# Side-chain replacements in a minibinder against ribosomal RNA large subunit methyltransferase H

The target was ribosomal RNA large subunit methyltransferase H from Veillonella.

Target sequence: MKFSIYCIGKLKEPYLREGVAEFVKRLQPYGGVTITELPESKLGDKPSPSDKQKALYDEGQRLLKYCNPQAFVVLLDVYGKQMSSEELAKRISELEVQGHSEMIFFIGGAFGVSEELRQRAQWKLSISPMTFTHQMVRLVLVEQLYRACKINRNEPYHW

Starting binder sequence: GPGSTLEQLGEPEFDPRRDLFRLNYRIETEDGEITPEDIEAAKRAARRFARRQNVDGRNLIPYLLDDDGQGTFDYEVLIVLSDEDAAAVRRRLQ

Predicted complex (target, then binder):
Amino acid sequence: MKFSIYCIGKLKEPYLREGVAEFVKRLQPYGGVTITELPESKLGDKPSPSDKQKALYDEGQRLLKYCNPQAFVVLLDVYGKQMSSEELAKRISELEVQGHSEMIFFIGGAFGVSEELRQRAQWKLSISPMTFTHQMVRLVLVEQLYRACKINRNEPYHW
Amino acid sequence: GPGSTLEQLGEPEFDPRRDLFRLNYRIETEDGEITPEDIEAAKRAARRFARRQNVDGRNLIPYLLDDDGQGTFDYEVLIVLSDEDAAAVRRRLQ
């Protein structure tokens, strides 16, 4: 399974960038992960709801235009479905058996994602009922993908 | 988008603590819009550098460093080295 992560917004802290790089390294033997990081739309002071919707639409269109149409798409969404690390590993394995060769994970910026991007997502995944920044979600996601690879190969990491 | 240009900023740096190369790129867009294809161009340039260093260039991470609001974007591309490639690079640097 090839993993791709499309992110809106930059990792501001060096320790987050270093943490993500560590798990990207660890994922290399399992097919690896690719990351595409795009800037958030710049909004002026006190943006209206319609200004936010337009920015999200434009962000979504940029992602969808370049998204592999054959990929299985997962949206990181606090209101999505929660699952254990074992369930995540099982779901990834099932998608491989079903013939999927790529999973794309979308992580929106601070203002969320467009409705069009939500509709493209075949699966909505929640990391936790707690609210995390998109930056933290990115780190947690790469760690959980690595963990899933270890589980699916019955390798020590997950206790 | 179409018409975007790519410029490498400074020299590539090896980080022996993290076993990676850092390359900095400036992407200037004509329409103010950066695309995944623009980022792929920076990654291809970093992969060409990895080939010149005789290391695996498939494990790349592009990080956005700066967005000037005028259509210019600075990216850092990390080349994350295997333990074997990192050891080879360390030996060359003495």
């Amino acid at each position: 399974m090839k993993f791709s992560i499309y992110c809106i917004g930059k990792l501001k802290e060096p320790y987050l960038r270093e943490g993500v790089a560590e798990f990207v390294k660890r994922l290399q033997p399992y097919g690896g992960v690719t990351i595409t990081e795009l800037p958030e739309s710049k909004l002026g002071d006190k943006p209206s709801p319609s200004d936010k919707q337009k920015a999200l639409y434009d962000e979504g269109q940029r992602l969808l235009k370049y998204c592999n149409p054959q990929a299985f798409v997962v949206l990181l969404d606090v209101y999505g479905k929660q699952m254990s690390s074992e369930e995540l590993a099982k779901r990834i394995s099932e998608l491989e058996v079903q013939g999927h060769s790529e999973m794309i994970f979308f992580i929106g910026g601070a203002f969320g994602v467009s409705e069009e991007l939500r509709q493209r997502a075949q699966w909505k995944l929640s990391i936790s009922p707690m609210t995390f920044t998109h930056q933290m979600v990115r780190l947690v996601l790469v760690e959980q993908l690595y963990r899933a690879c270890k589980i699916n190969r019955n390798e020590p990491y997950h206790w | 988008g179409p018409g975007s240009t790519l410029e490498q900023l400074g020299e590539p740096e090896f980080d022996p603590r993290r076993d990676l190369f850092r390359l900095n790129y400036r992407i200037e867009t004509e329409d103010g819009e950066i695309t995944p294809e623009d980022i792929e161009a920076a990654k291809r340039a970093a992969r060409r550098f990895a080939r010149r260093q005789n290391v695996d260039g498939r494990n790349l991470i592009p990080y956005l460093l700066d967005d000037d609001g005028q259509g210019t974007f600075d990216y850092e591309v990390l080349i994350v080295l295997s333990d074997e490639d990192a050891a080879a690079v360390r030996r060359r640097l003495q």

All structures and binding outcomes described here were computed, and none was measured.

## The interface around target Q28, Y66, E18 and K42

N59S, applied to strand 4 of the starting binder, yielded a mutant predicted to bind more tightly. The asparagine had rested against target V24 and Q28. The serine gave up V24 but stayed against Q28 and formed a hydrogen bond with it. Elsewhere, Q28 exchanged its bond to binder D56 for one to the backbone of binder V80, binder K43 bonded to the backbone of target I35, and binder L64 lost its packing against target E37. A short hydroxyl side chain may have suited the glutamine amide while letting the surrounding residues settle. This mutant became the parent, the best design so far and the basis for subsequent replacements.

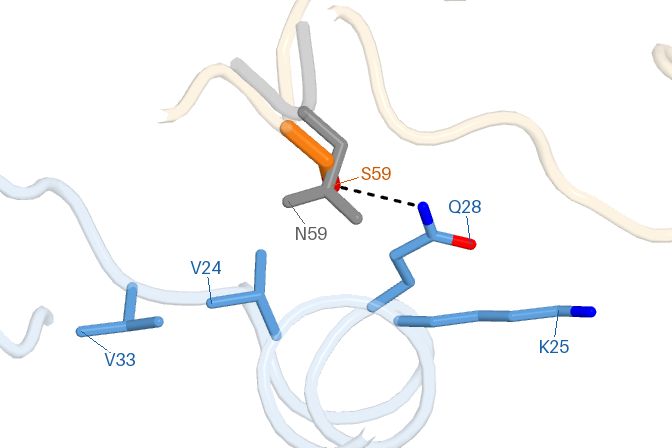
N59S near target V24, K25, Q28 and V33, with the old side chain in gray, the new one in orange and target residues in blue. Dashes in these pictures mark polar contacts in a single prediction; the text counts only contacts that most of the models share.

Relative to the parent, the loop replacement T35M was predicted to bind far worse. The threonine had lain against target Y66, whereas the methionine reached target R62 instead, and the adjacent binder P36 lost contact with target Y6. Threonine just ahead of a helix often caps its first turn, so a long side chain with no hydroxyl may have unsettled the start of helix 1 as well as abandoning the tyrosine. T35 was retained.

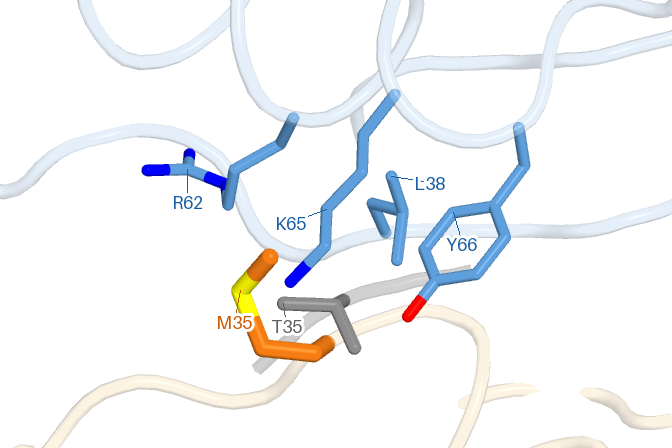
T35M with target L38, R62, K65 and Y66.

The next mutant combined two loop replacements, R18Q and G69D, and was predicted to bind better. At position 18, glutamine stayed in contact with target E18 but could not keep the arginine's salt bridge, a role that binder R17 took over. At position 69, glycine had only grazed target K42, and aspartate formed a salt bridge with it. The binder thus appeared to gain a charge pair at K42 without leaving E18 unpaired. Neither replacement was tested alone, so the credit could not be divided, and both entered the parent.

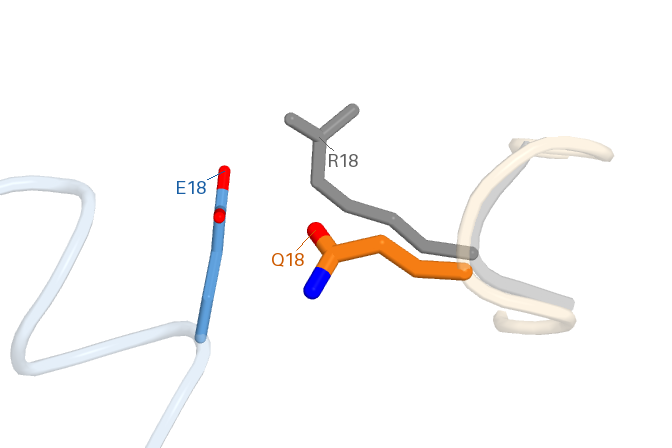
R18Q beside target E18.

E37N in helix 1, together with V80I in strand 5, was unfavorable for predicted binding. Asparagine lay against target Y66 as the glutamate had. Isoleucine likewise kept the valine's contact with target K25, but the backbone hydrogen bond from position 80 to target Q28 disappeared, as did the bond from binder K43 to target I35. Binder D69 gained some packing against target K42. Either extra bulk at position 80 or the loss of charge at position 37 could have been responsible, and the pair was discarded.

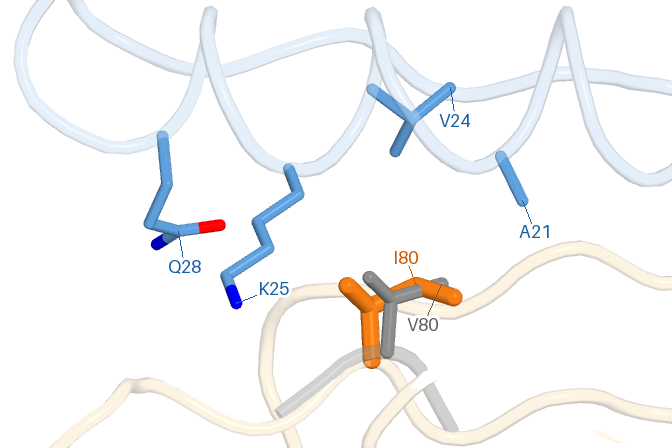
V80I with target A21, V24, K25 and Q28.

E37R, applied on its own, yielded a weaker predicted binder. Arginine also maintained the contact with target Y66, and binder D69 again moved against target K42, but the salt bridge between binder E33 and target R62 was lost. With R62 and K65 nearby, this part of the target carried positive charge and plausibly preferred an acidic neighbor. That reading also fitted the preceding mutant, which had removed the same negative charge. E37 stayed in the parent.

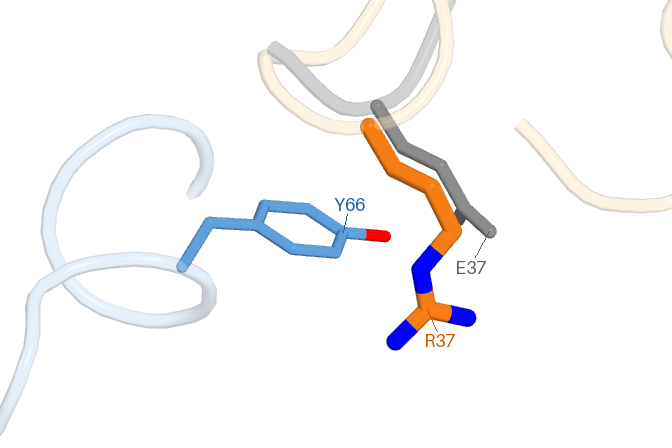
E37R beside target Y66.

## Strands 4 and 5 against the target's helix and loops

Compared with the parent, Y63R in strand 4 was expected to bind worse. The tyrosine had contacted target L11 and R17 and hydrogen-bonded to the backbone of R17. Arginine touched target R17 and E37, but lost L11 and the hydrogen bond, and brought its positive charge close to that of R17. The interface also shifted more widely: binder D19 paired with target K25 and binder L60 with the backbone of target I35, while helix 1 lost contacts with target L38 and Y66. Charge repulsion and removal of the aromatic ring were the likely costs, and Y63 was kept.

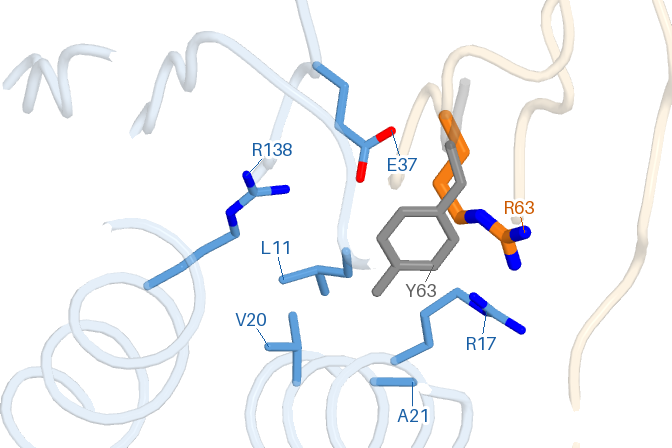
Y63R with target L11, R17, V20, A21, E37 and R138.

For the V80A mutant, the prediction was much poorer binding. Alanine still touched target K25 from strand 5, but the backbone hydrogen bond to target Q28 was gone. Binder S59 also stopped packing against Q28, and binder K43 lost its bond to target I35. The same two hydrogen bonds had vanished in the mutant containing V80I, suggesting that valine was about the right size to seat this strand against the target's helix. The parent kept V80.

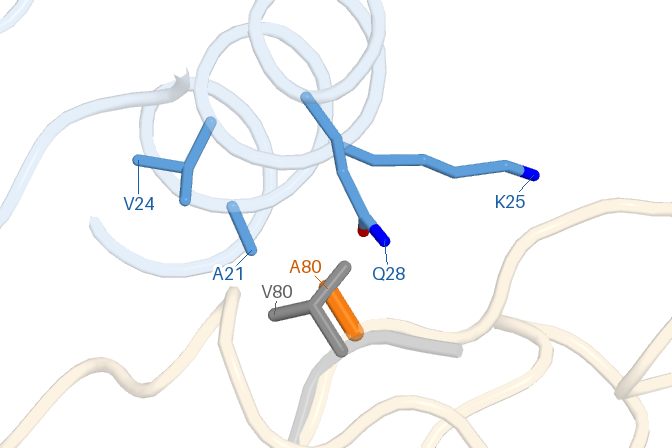
V80A with target A21, V24, K25 and Q28.

The combination of S59N in strand 4 and L81P in the loop after strand 5 was strongly unfavorable in the prediction. In the parent, S59 had hydrogen-bonded to target Q28, and L81 had only brushed target K25 and Q28. The mutant could not be placed reliably on the target, so no new contacts could be assigned. S59N undid the earlier serine replacement, although the starting binder had formed an interface with asparagine there. Proline might have further distorted the backbone next to V80, but its effect was not isolated. Neither replacement was adopted.

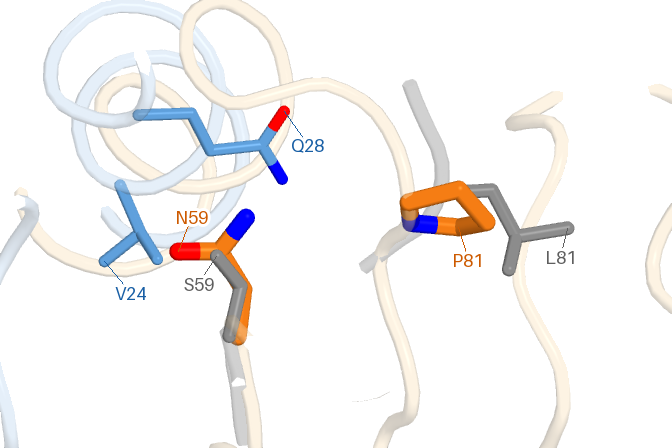
The S59N and L81P mutant laid onto the parent's pose, with target V24 and Q28.

L65M, introduced into strand 4, yielded a binder predicted to be about equivalent to the parent. Both leucine and methionine hydrogen-bonded to target K10 through the binder's backbone. An interaction of this kind can survive a change of side chain, which probably accounted for the tolerance. L65 was left in place.

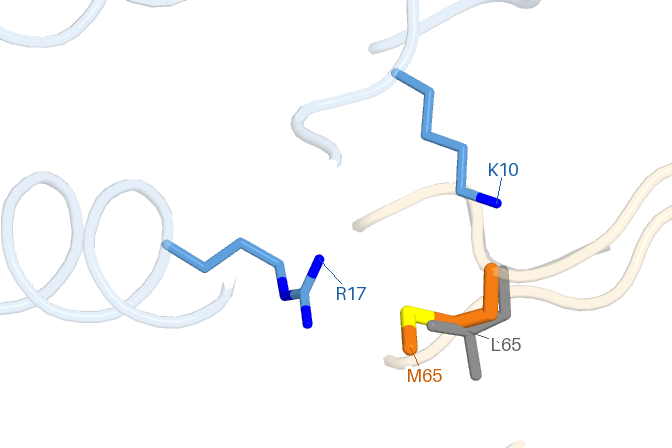
L65M with target K10 and R17.

Relative to the parent, F73Y in strand 5 probably bound about the same, according to the prediction. Either ring lay against target P39, a common pairing between an aromatic face and a proline. The added hydroxyl found no target partner, and additional packing of binder D69 against target K42 brought no evident benefit. F73 was retained.

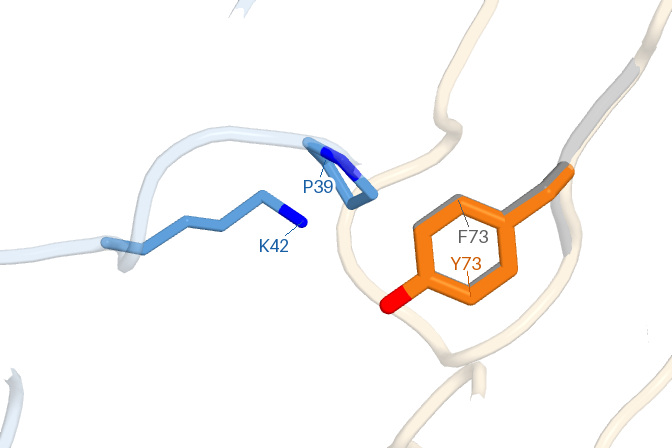
F73Y with target P39 and K42.

## Helix 1 and the pairing with the target's strand

With I39M in helix 1, the binder was predicted to hold the target less well. Isoleucine had contacted target L38, whereas methionine turned to target T36. Binder P36 moved from target L38 to K65, binder E37 left target Y66, and binder K43 lost its bond to target I35. Binder P62 gained a contact with target T36 and a backbone bond with target E37, but the net result was still a loss. The flexible methionine may have supported the helix less well than a branched side chain, and the replacement was dropped.

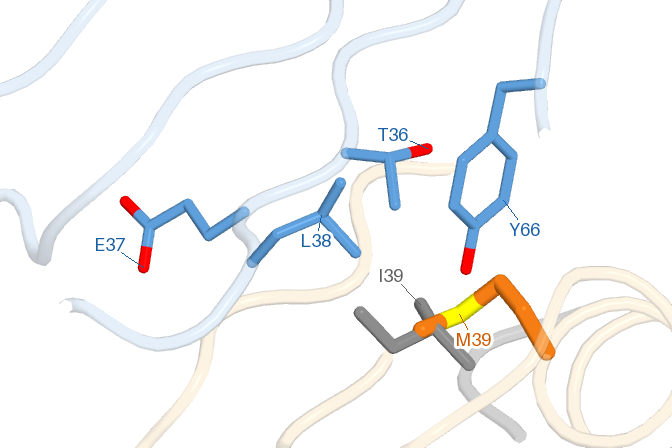
I39M with target T36, E37, L38 and Y66.

P62I, in strand 4, was favorable for predicted binding. The proline had simply rested against target I35. Isoleucine formed backbone-to-backbone hydrogen bonds with target I35 and E37, and its side chain lay against target T36. Proline has no backbone NH to donate, while isoleucine has one and favors an extended strand, so the replacement probably allowed more regular pairing between the binder's and target's strands.

The surroundings adjusted as well. Binder D19 formed a salt bridge with target K25, binder P36 moved from target L38 to K65, and binder I39 met target Y66. The salt bridge from binder E33 to target R62 and the contact between binder E37 and target Y66 were lost. Some of these losses had also occurred in mutants predicted to bind worse, so they were evidently not decisive in themselves. P62I was carried into the parent.

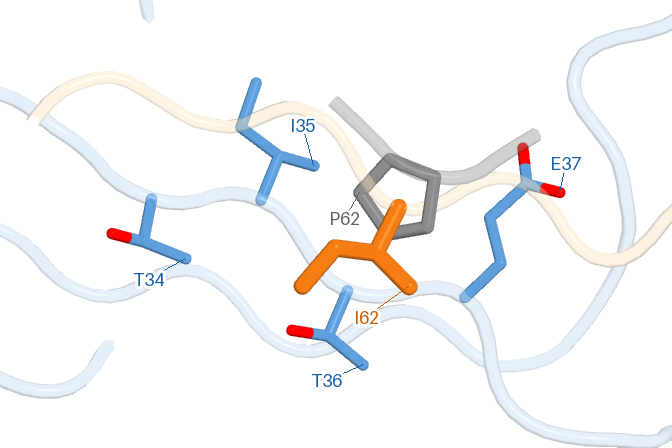
P62I with target T34, I35, T36 and E37.

L65V, applied to this new parent, yielded no appreciable change in predicted binding. Valine preserved the backbone hydrogen bond to target K10, as methionine had. Position 65 therefore seemed indifferent to shape among the hydrophobic side chains tried, and leucine remained.

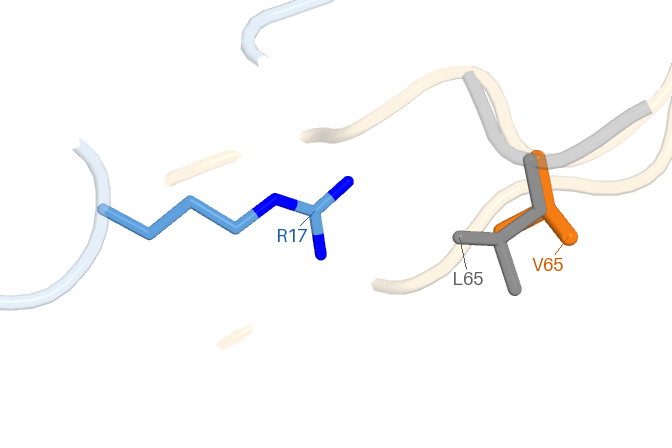
L65V near target R17.

## Strand 4 and its flanking residues

Against the parent, the loop replacement G57A was expected to bind about equally well. Neither glycine nor alanine made a persistent contact with the target. The neighboring binder R58 traded a backbone bond to target T34 for packing against target Q28 and a bond to its backbone, while binder R47 came near the like charge of target K2. These shifts may have offset one another, and G57 was kept.

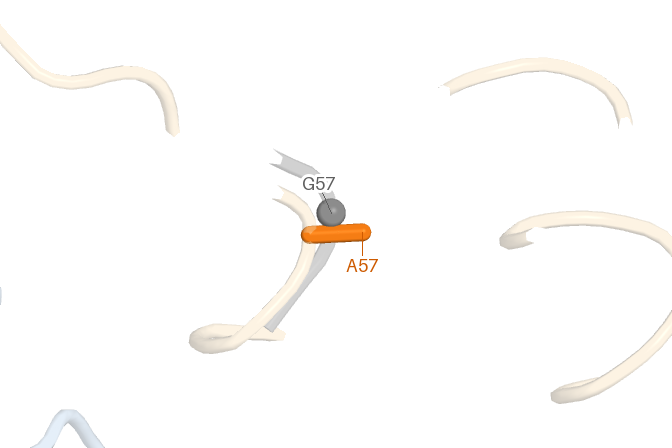
G57A, with no target residue close enough to be drawn.

The Y75A mutant was predicted to bind worse. From strand 5, the tyrosine had hydrogen-bonded to the backbone of target E37, which alanine could not reach. Binder I34 also lost target P39, binder Y63 lost target L11, and binder R58 lost its bond to target T34. New contacts along strand 4, made by binder I61, L64 and D66, did not compensate. The tyrosine's reach and hydroxyl apparently helped secure the target's strand, and Y75 was retained.

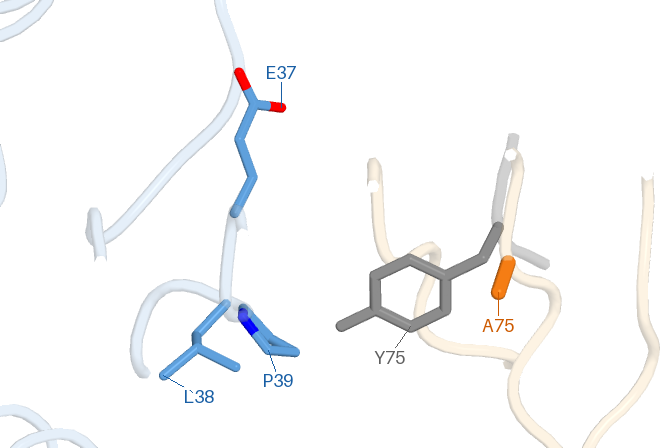
Y75A with target E37, L38 and P39.

L60Y and L64V, made together in strand 4, were unfavorable for modelled binding. L60 had paired through its backbone with target V33 and I35; tyrosine kept the I35 bond and touched target T34 but lost V33. L64 had contacted target K10 and P39, whereas the shorter valine lay against target E37 and L38, keeping its backbone bond to E37. Binder I61 gained target I35, but binder I39 lost target T36 and Y66, and binder R58 lost target T34. Frayed strand pairing and reduced reach were both plausible causes, and neither replacement was kept.

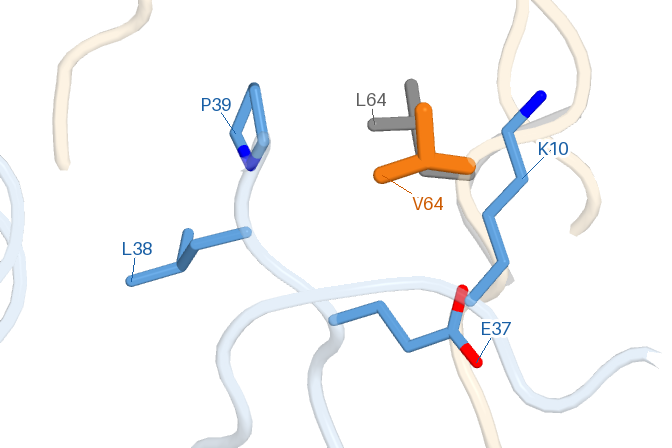
L64V with target K10, E37, L38 and P39.

D66E, made in strand 4, yielded a binder predicted to match the parent. Aspartate and glutamate each made only glancing contact with target K10. The longer acid established no salt bridge with the lysine, and D66 was left unchanged.

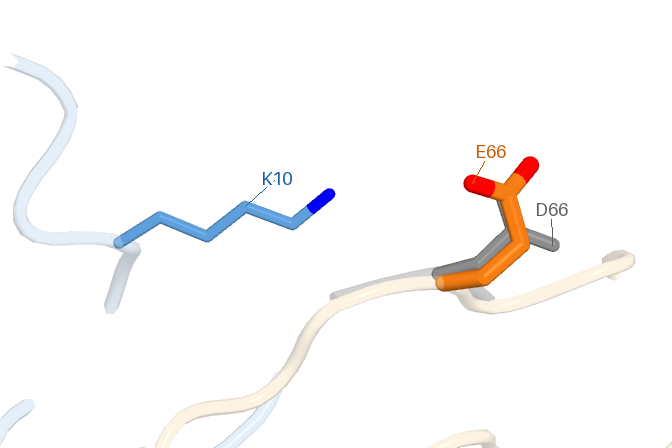
D66E near target K10.

## The complex as a whole

The best design carried R18Q, N59S, P62I and G69D. It was predicted to bind far better than the starting binder, and its interface was modelled with confidence.

Final binder sequence: GPGSTLEQLGEPEFDPRQDLFRLNYRIETEDGEITPEDIEAAKRAARRFARRQNVDGRSLIIYLLDDDDQGTFDYEVLIVLSDEDAAAVRRRLQ

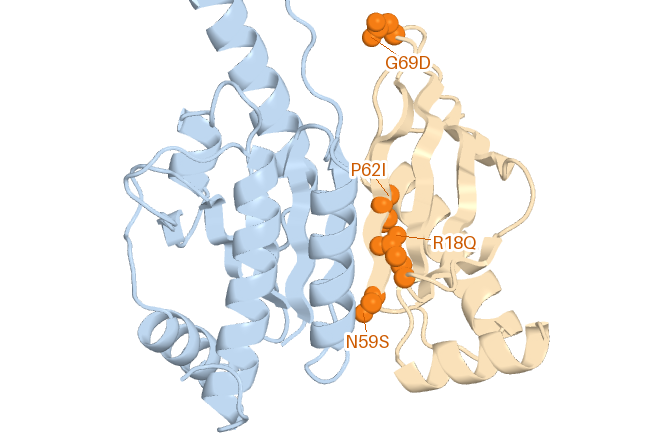
The whole final complex, with the target in pale blue, the binder in pale orange and side chains that differ from the start as orange spheres.

## What the predictions favored

The predictions favored a binder whose strand 4 paired with the target's strand from V33 to E37. Binder L60 and I62 supplied backbone hydrogen bonds, with a strand-forming residue preferred over proline at position 62. Around this pairing, binder I61 covered target A21 and V24, and binder L64 reached target K10 and P39. Tyrosine was preferred at binder position 63, against target L11 and R17, and at position 75, where it reached the backbone of target E37.

Beside the target's V24–Q28 helical segment, compact side chains fared best: serine at binder position 59 and valine at 80. Near target Y66, the predictions favored keeping binder T35, the acidic E37 and the branched I39. Complementary charges lined the final interface, with binder D19 and D83 at target K25, E33 at target K65, D69 at target K42, E76 at target R17, and R17 at target E18. Binder positions 57, 65, 66 and 73 tolerated the conservative replacements tried.

The changes to avoid, on these predictions, were arginine at binder position 37 or 63, methionine at 35 or 39, and alanine at 75 or 80. E37N with V80I, S59N with L81P, and L60Y with L64V were also disfavored, although each was tested only as a pair.